# Shaping a minibinder for a Drosophila MD-2-related protein

The target, an MD-2-related lipid-recognition domain-containing protein from Drosophila: MAATVKFTNAVCETKNKTWVTFDRCRLRAINRNKTVLNVDLNFLHPVHTADLNFRMQKKANGYKPWLGEYTVDFCALMRKSNHPVIKILIGVFKDFSTLNHTCPYVGKQILRDFYWDPTDLTVPLPSGEYAVLLTWIFDKKPQFVTKVYFTFHQDIFKD

The starting design, a 65-residue minibinder: QSLGFPGSVLLALLHLLWIGGASRASKEELKEAFKQILKEVEDDNSEEAKEVREEAKEYMEELSQ

The site is largely hydrophobic. It includes the target's helical stretch around Val85, Ile88, Leu89 and Val92, strand residue Tyr70, and a loop running from Phe114 to Pro124. The binder meets it with three helices and the loops on either side of the first. All structures and changes in binding described here come from computation, not measurement.

## 1. Binder positions 13 and 17

Is the candidate with Leu13 to Met and Leu17 to Ile a gain, a loss or neutral for binding?

A predicted gain, making it the working design. Both residues sit in helix 1. Met13 still rests against target Leu89, while Ile17 keeps target Ile88 and Leu89 but releases Val85. Binder Ser23 gains a hydrogen bond to target Asp117, and binder Ile19 loses one to Trp116. The reshaped side chains may fit the hydrophobic patch better, though neither can be credited alone.

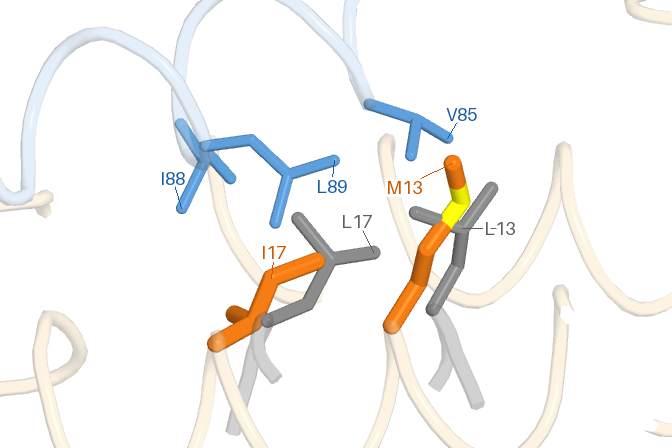
Leu13 to Met and Leu17 to Ile beside target Val85, Ile88 and Leu89, with old side chains gray, new ones orange and target residues blue. The close-ups each come from a single predicted structure, whose polar contacts are dashed; the text follows the consensus of the predictions, so the two can differ.

## 2. Binder positions 24 and 29

With Arg24 to Asn and Glu29 to Arg, does the candidate gain or lose affinity relative to the working design?

It is predicted to lose affinity. From the loop after helix 1, Arg24 hydrogen-bonds to the backbone of target Val92 and Tyr115, lies against Phe96 and forms a salt bridge with Asp117. The shorter Asn engages only Gly91. In helix 2, Arg29 replaces a salt bridge to target Lys87 with a like-charge pairing. Both changes plausibly hurt.

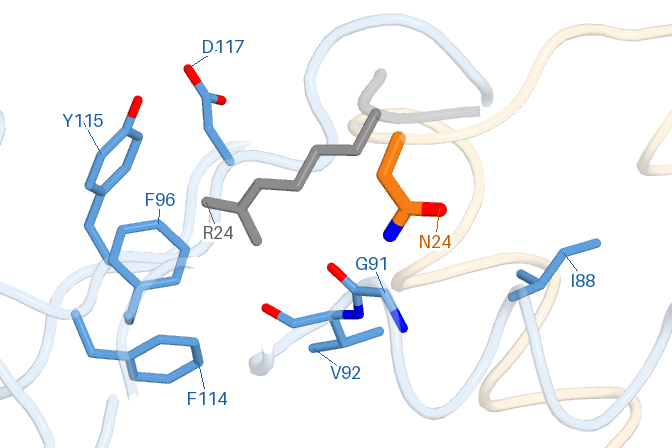
Arg24 to Asn near target Gly91, Val92, Phe96, Tyr115 and Asp117.

## 3. Binder positions 6 and 58

Can a candidate with Pro6 to Ala and Glu58 to Pro out-bind the working design?

No, it is predicted to fall short. In the opening loop, Ala6 gives up proline's contact with target Tyr70. Position 58 only grazes target Pro124 either way, but proline lacks a backbone hydrogen-bond donor and may disrupt helix 3.

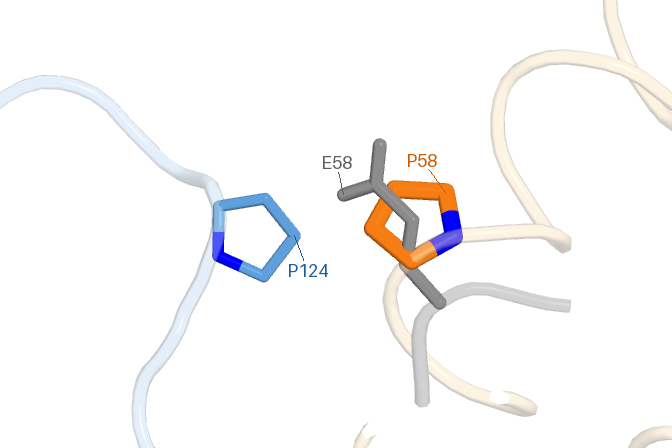
Glu58 to Pro near target Pro124.

## 4. Binder positions 12 and 52

A colleague thinks Ala12 to Gly with Val52 to Ala binds more poorly than the working design. Is that true?

Yes, the prediction agrees. Ala12 touches target Phe54, whereas Gly merely brushes Tyr70, and binder Phe5, Pro6 and Val9 lose contacts too. Position 52, in helix 3, has no lasting target contact. Glycine may loosen helix 1, and the smaller Ala52 may weaken the binder's own packing.

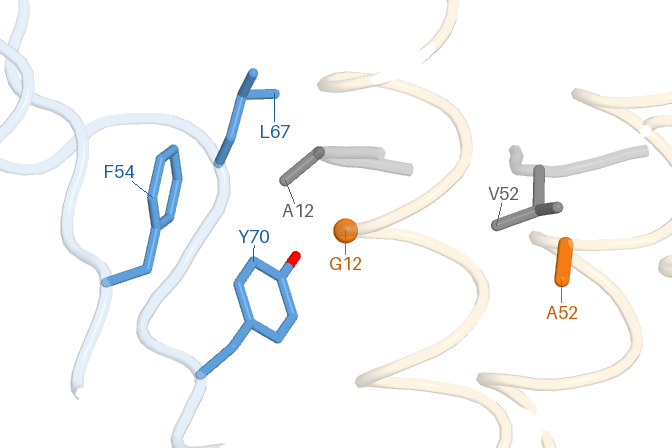
Ala12 to Gly and Val52 to Ala, with target Phe54, Leu67 and Tyr70.

## 5. Binder positions 30 and 63

What would you expect Leu30 to Tyr and Leu63 to Asn to do to binding strength?

They are predicted to weaken it greatly. Tyr30, in helix 2, keeps target Ile88 and adds Leu121, while position 63, in helix 3, stays marginal. Binder Phe5, Pro6 and Val9 lose their hold on target Val72 and Tyr70. Replacing two leucines with a bulky ring and a polar amide may disturb how the helices fit together.

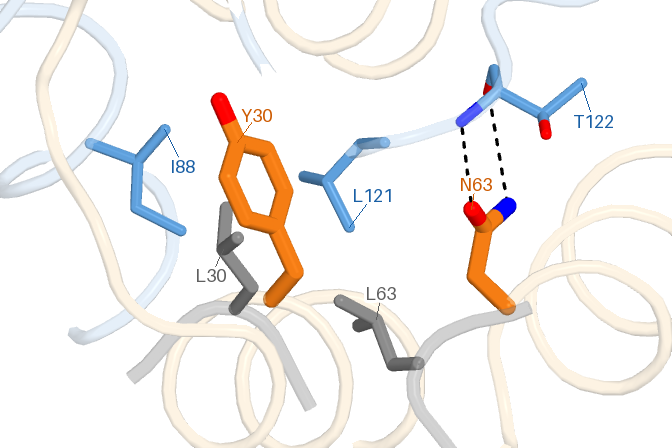
Leu30 to Tyr and Leu63 to Asn near target Ile88, Leu121 and Thr122.

## 6. Binder positions 11 and 55

What happens to binding with Leu11 to Phe and Glu55 to Asp?

It is predicted to stay put, and the working design stands. Phe11, in helix 1, keeps target Leu67 and adds Trp66, but binder His15 loses Trp66, perhaps making this an even trade. In helix 3, Asp55 meets target Pro124 as Glu did.

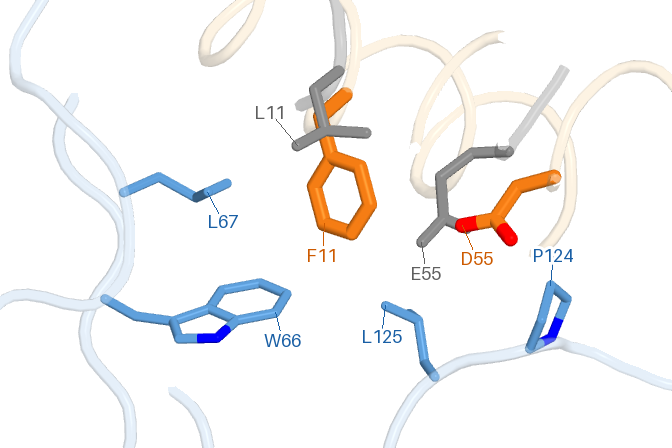
Leu11 to Phe and Glu55 to Asp near target Trp66, Leu67 and Pro124.

## 7. Binder positions 9 and 37

Would you class Val9 to Ser with Ile37 to Val as a gain, a loss or neutral?

A predicted loss. Ser9, in helix 1, still touches target Tyr70 but offers the ring a small polar group. Val37, in helix 2, scarcely reaches target Val85, which Ile contacted. Both substitutions probably bury less hydrophobic surface.

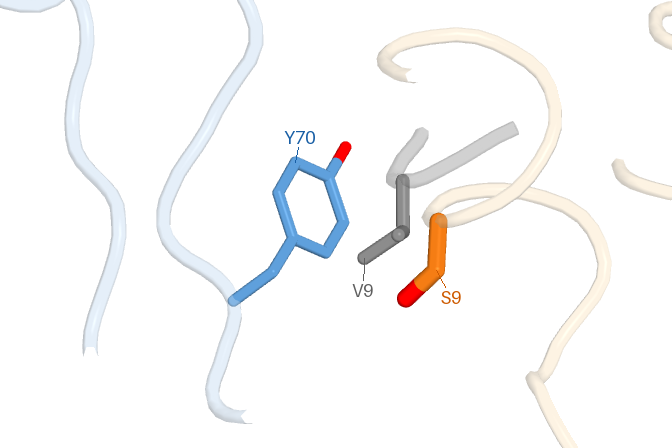
Val9 to Ser beside target Tyr70.

## 8. Binder positions 8 and 33

Does the candidate with Ser8 to Asp and Ala33 to Ile gain or lose affinity?

It loses a great deal of predicted affinity. In helix 1, Asp8 forfeits serine's hydrogen bond and close contact with target Tyr70. In helix 2, Ala33 sits against target Val85, and Ile extends to Pro84 and Ile88 as well. Those extra contacts may reflect crowding in a space suited to alanine, though Asp8 could also be responsible.

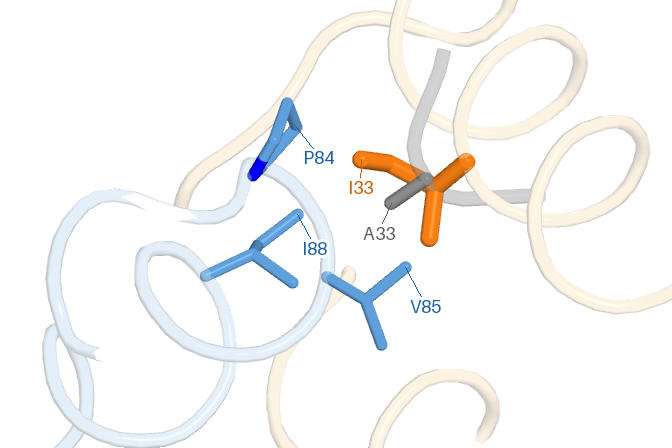
Ala33 to Ile against target Pro84, Val85 and Ile88.

## 9. Binder positions 1 and 13

Can Gln1 to Ser with Met13 to Gln beat the working design?

No, its modelled binding is weaker. The binder's first residue loses its backbone hydrogen bond to target His83. Gln13 still reaches target Leu89, but a polar amide likely suits that greasy neighbour less well than methionine does.

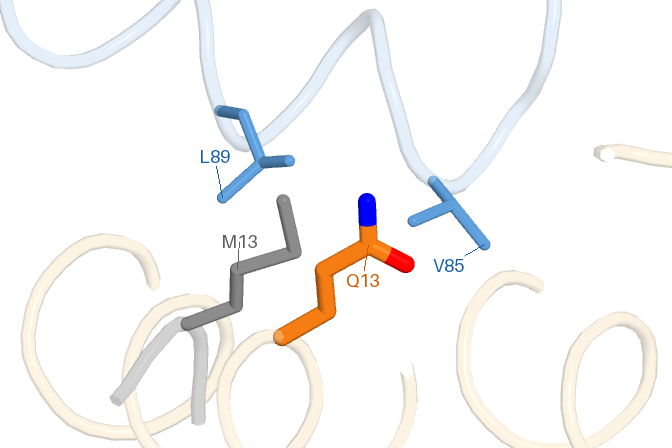
Met13 to Gln near target Val85 and Leu89.

## 10. Binder positions 58 and 59

Is a colleague right to suspect that Glu58 to Ser with Tyr59 to Phe weakens binding?

No, predicted binding is comparable, and the working design stays. Both positions lie in helix 3. Ser58 drops only a glancing contact with target Pro124, and Phe59 keeps a ring against that proline. The tyrosine hydroxyl appears dispensable.

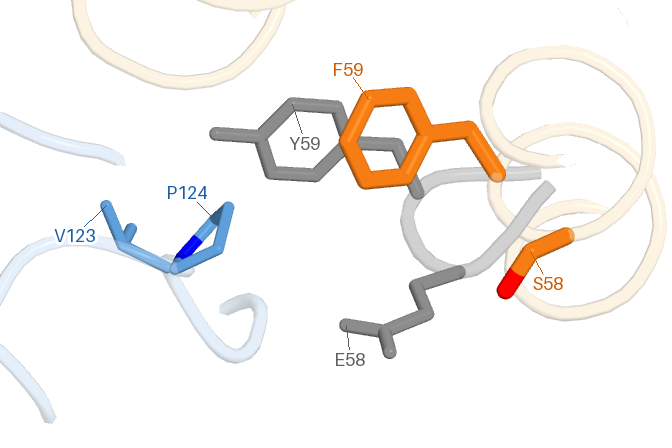
Glu58 to Ser and Tyr59 to Phe near target Val123 and Pro124.

## 11. Binder positions 11 and 29

What effect, if any, would you expect from Leu11 to Tyr and Glu29 to Ala?

Probably none, by prediction, so neither is kept. Tyr11 preserves the contact with target Leu67. Ala29 abandons the salt bridge to target Lys87 and just skims Ile88. That bridge may be worth little, which would point to losing Arg24 or introducing repulsion as the trouble in candidate 2.

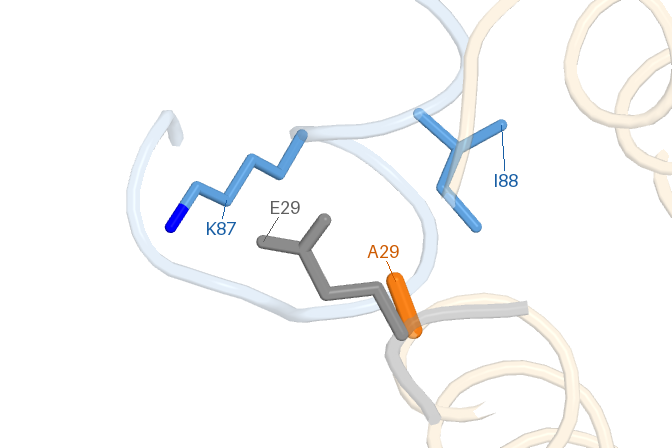
Glu29 to Ala near target Lys87 and Ile88.

## 12. Binder positions 15 and 20

How does binding respond to His15 to Arg and Gly20 to Ala?

It is predicted to go up, and this becomes the working design. In helix 1, Arg15 trades target Trp66 and Leu125 for Leu67. Gly20 only grazed the target, whereas Ala nestles against its Val92 and Trp116. The added methyl may fill a gap and steady the helix, although its share cannot be separated from that of Arg15.

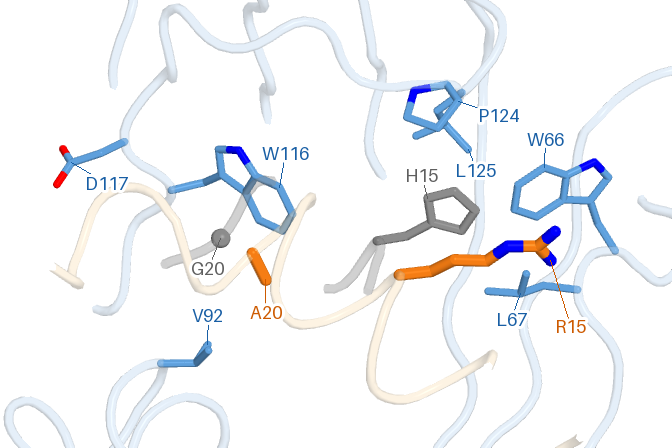
His15 to Arg and Gly20 to Ala near target Trp66, Leu67, Val92, Trp116 and Leu125.

## 13. Binder positions 16 and 23

Gain, loss or neutral: where does Leu16 to Thr with Ser23 to Pro fall?

It is a predicted gain, and both substitutions join the working design. In helix 1, position 16 switches from target Phe54 to Leu89. Pro23 lies against target Asp117 as Ser did. The contacts explain little, but proline may stiffen the loop that presents binder Arg24.

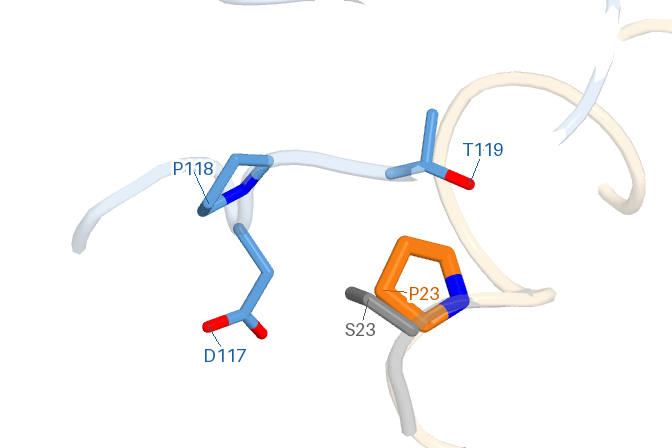
Ser23 to Pro beside target Asp117, Pro118 and Thr119.

## 14. Binder positions 9 and 37

Is affinity gained or lost with Val9 to Ala and Ile37 to Phe?

It is lost, according to the prediction. Ala9 hardly reaches target Tyr70. Phe37 keeps target Val85 without finding new partners, and binder Met13 slips off target Leu89. Taken with candidate 7, this suggests that the original branched side chains fit well, though neither position is tested alone.

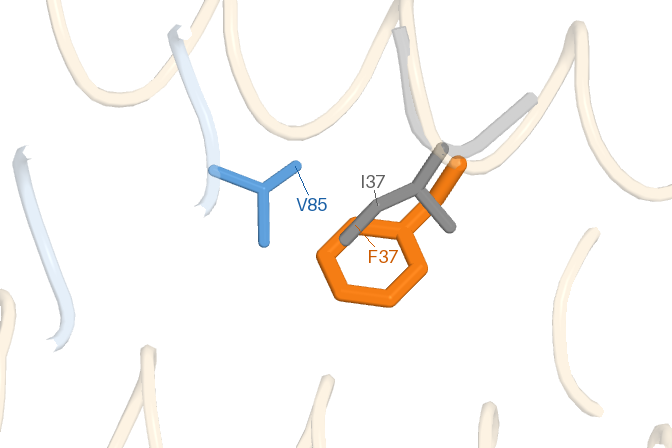
Ile37 to Phe beside target Val85.

## 15. Binder positions 24 and 29

Can the candidate with Arg24 to Glu and Glu29 to Asp out-bind the working design?

No, it is predicted to fall far short. Glu24 loses arginine's backbone hydrogen bonds, its contact with target Phe96 and its salt bridge to Asp117, and brings negative charge near target Asp95. Position 29 is peripheral before and after, so the charge reversal is the likelier cause.

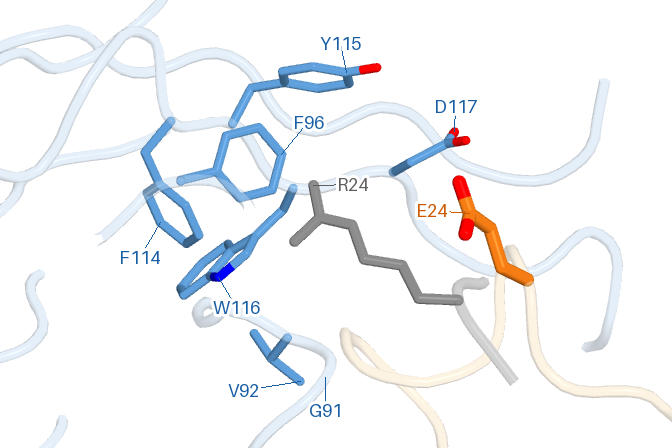
Arg24 to Glu near target Val92, Phe96, Tyr115 and Asp117.

## 16. Binder positions 5 and 36

A colleague expects Phe5 to Ile with Gln36 to Asp to bind more poorly. Do you agree?

Yes, computed binding is weaker. In the opening loop, Phe5 reaches target Leu77, while Ile finds no stable partner. Asp36, in helix 2, retains target His83 and Pro84. The lost ring contact is the visible difference, though aspartate is also a poorer helix former.

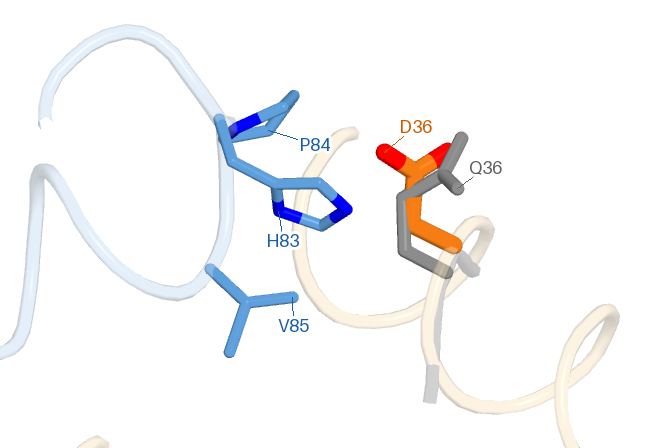
Gln36 to Asp near target His83, Pro84 and Val85.

## 17. Binder positions 12 and 21

What should Ala12 to Tyr and Gly21 to Met do to the strength of binding?

They are predicted to weaken it sharply. Tyr12 keeps target Tyr70, adds Phe54 and Leu67, and hydrogen-bonds to the Trp66 backbone. Met21, also in helix 1, presses against target Ile88, Gly91 and Val92, where Gly made only faint contact. Meanwhile, binder Glu62 loses a hydrogen bond to target Thr122. The added bulk may wedge the binder out of position.

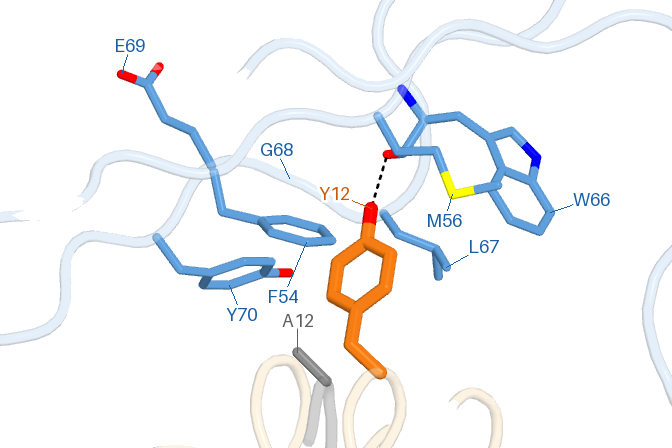
Ala12 to Tyr among target Phe54, Trp66, Leu67 and Tyr70.

## 18. Binder positions 13 and 24

What becomes of binding with Met13 to Phe and Arg24 to Gly?

It is predicted to go down. Phe13 adds target Val72 and Val85 to Leu89, but Gly24 surrenders all of arginine's interactions. Losing that network probably outweighs anything the ring contributes.

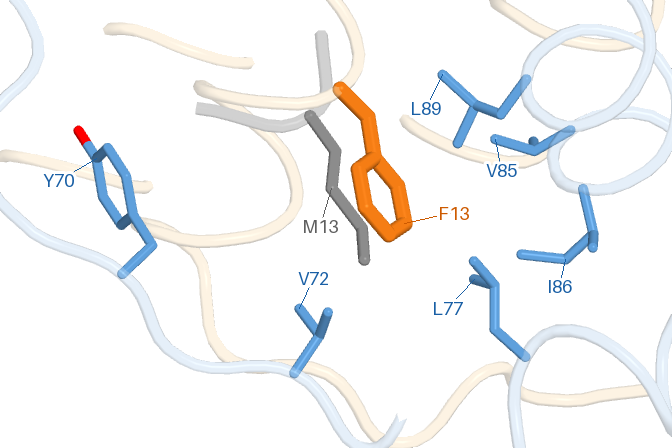
Met13 to Phe near target Val72, Val85 and Leu89.

## The resulting design

Candidate 13 is the best overall, with a confidently modelled interface and far better predicted binding than the start. It carries Leu13 to Met, His15 to Arg, Leu16 to Thr, Leu17 to Ile, Gly20 to Ala and Ser23 to Pro.

Its sequence: QSLGFPGSVLLAMLRTIWIAGAPRASKEELKEAFKQILKEVEDDNSEEAKEVREEAKEYMEELSQ

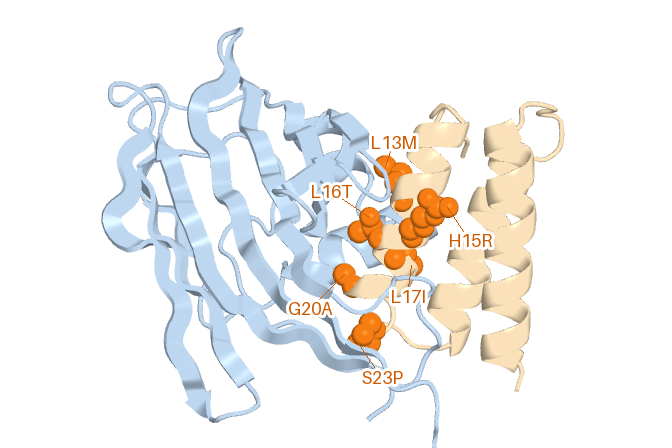
The whole final complex, with the target pale blue, the binder pale orange and side chains that differ from the start as orange spheres.

## What this target wants

The predictions favor a closely fitted, mostly hydrophobic helix 1: Val9 and Ala12 at target Tyr70; Met13, Thr16 and Ile17 around target Leu89; and Ala20 at target Val92 and Trp116. Binder Arg15 meets target Leu67, while binder Trp18 and Ile19, never varied, grip the target's long loop. Next come binder Pro23 and Arg24, whose long, positive side chain reaches target Asp117 and nearby backbone. Every candidate lacking that arginine fares worse.

Support comes from binder Phe5 at target Leu77, binder Ala33 and Ile37 at target Val85, and a ring at binder position 59 against target Pro124. Binder positions 11, 29 and 55 tolerate some change.

Because substitutions come in pairs, individual preferences remain inferences. The predictions argue against negative charge at binder position 24, polar residues at 9 and 13, bulk at 12, 21, 30 and 33, and glycine or proline introduced within helices. Here, a snug fit appears to matter more than extra contacts.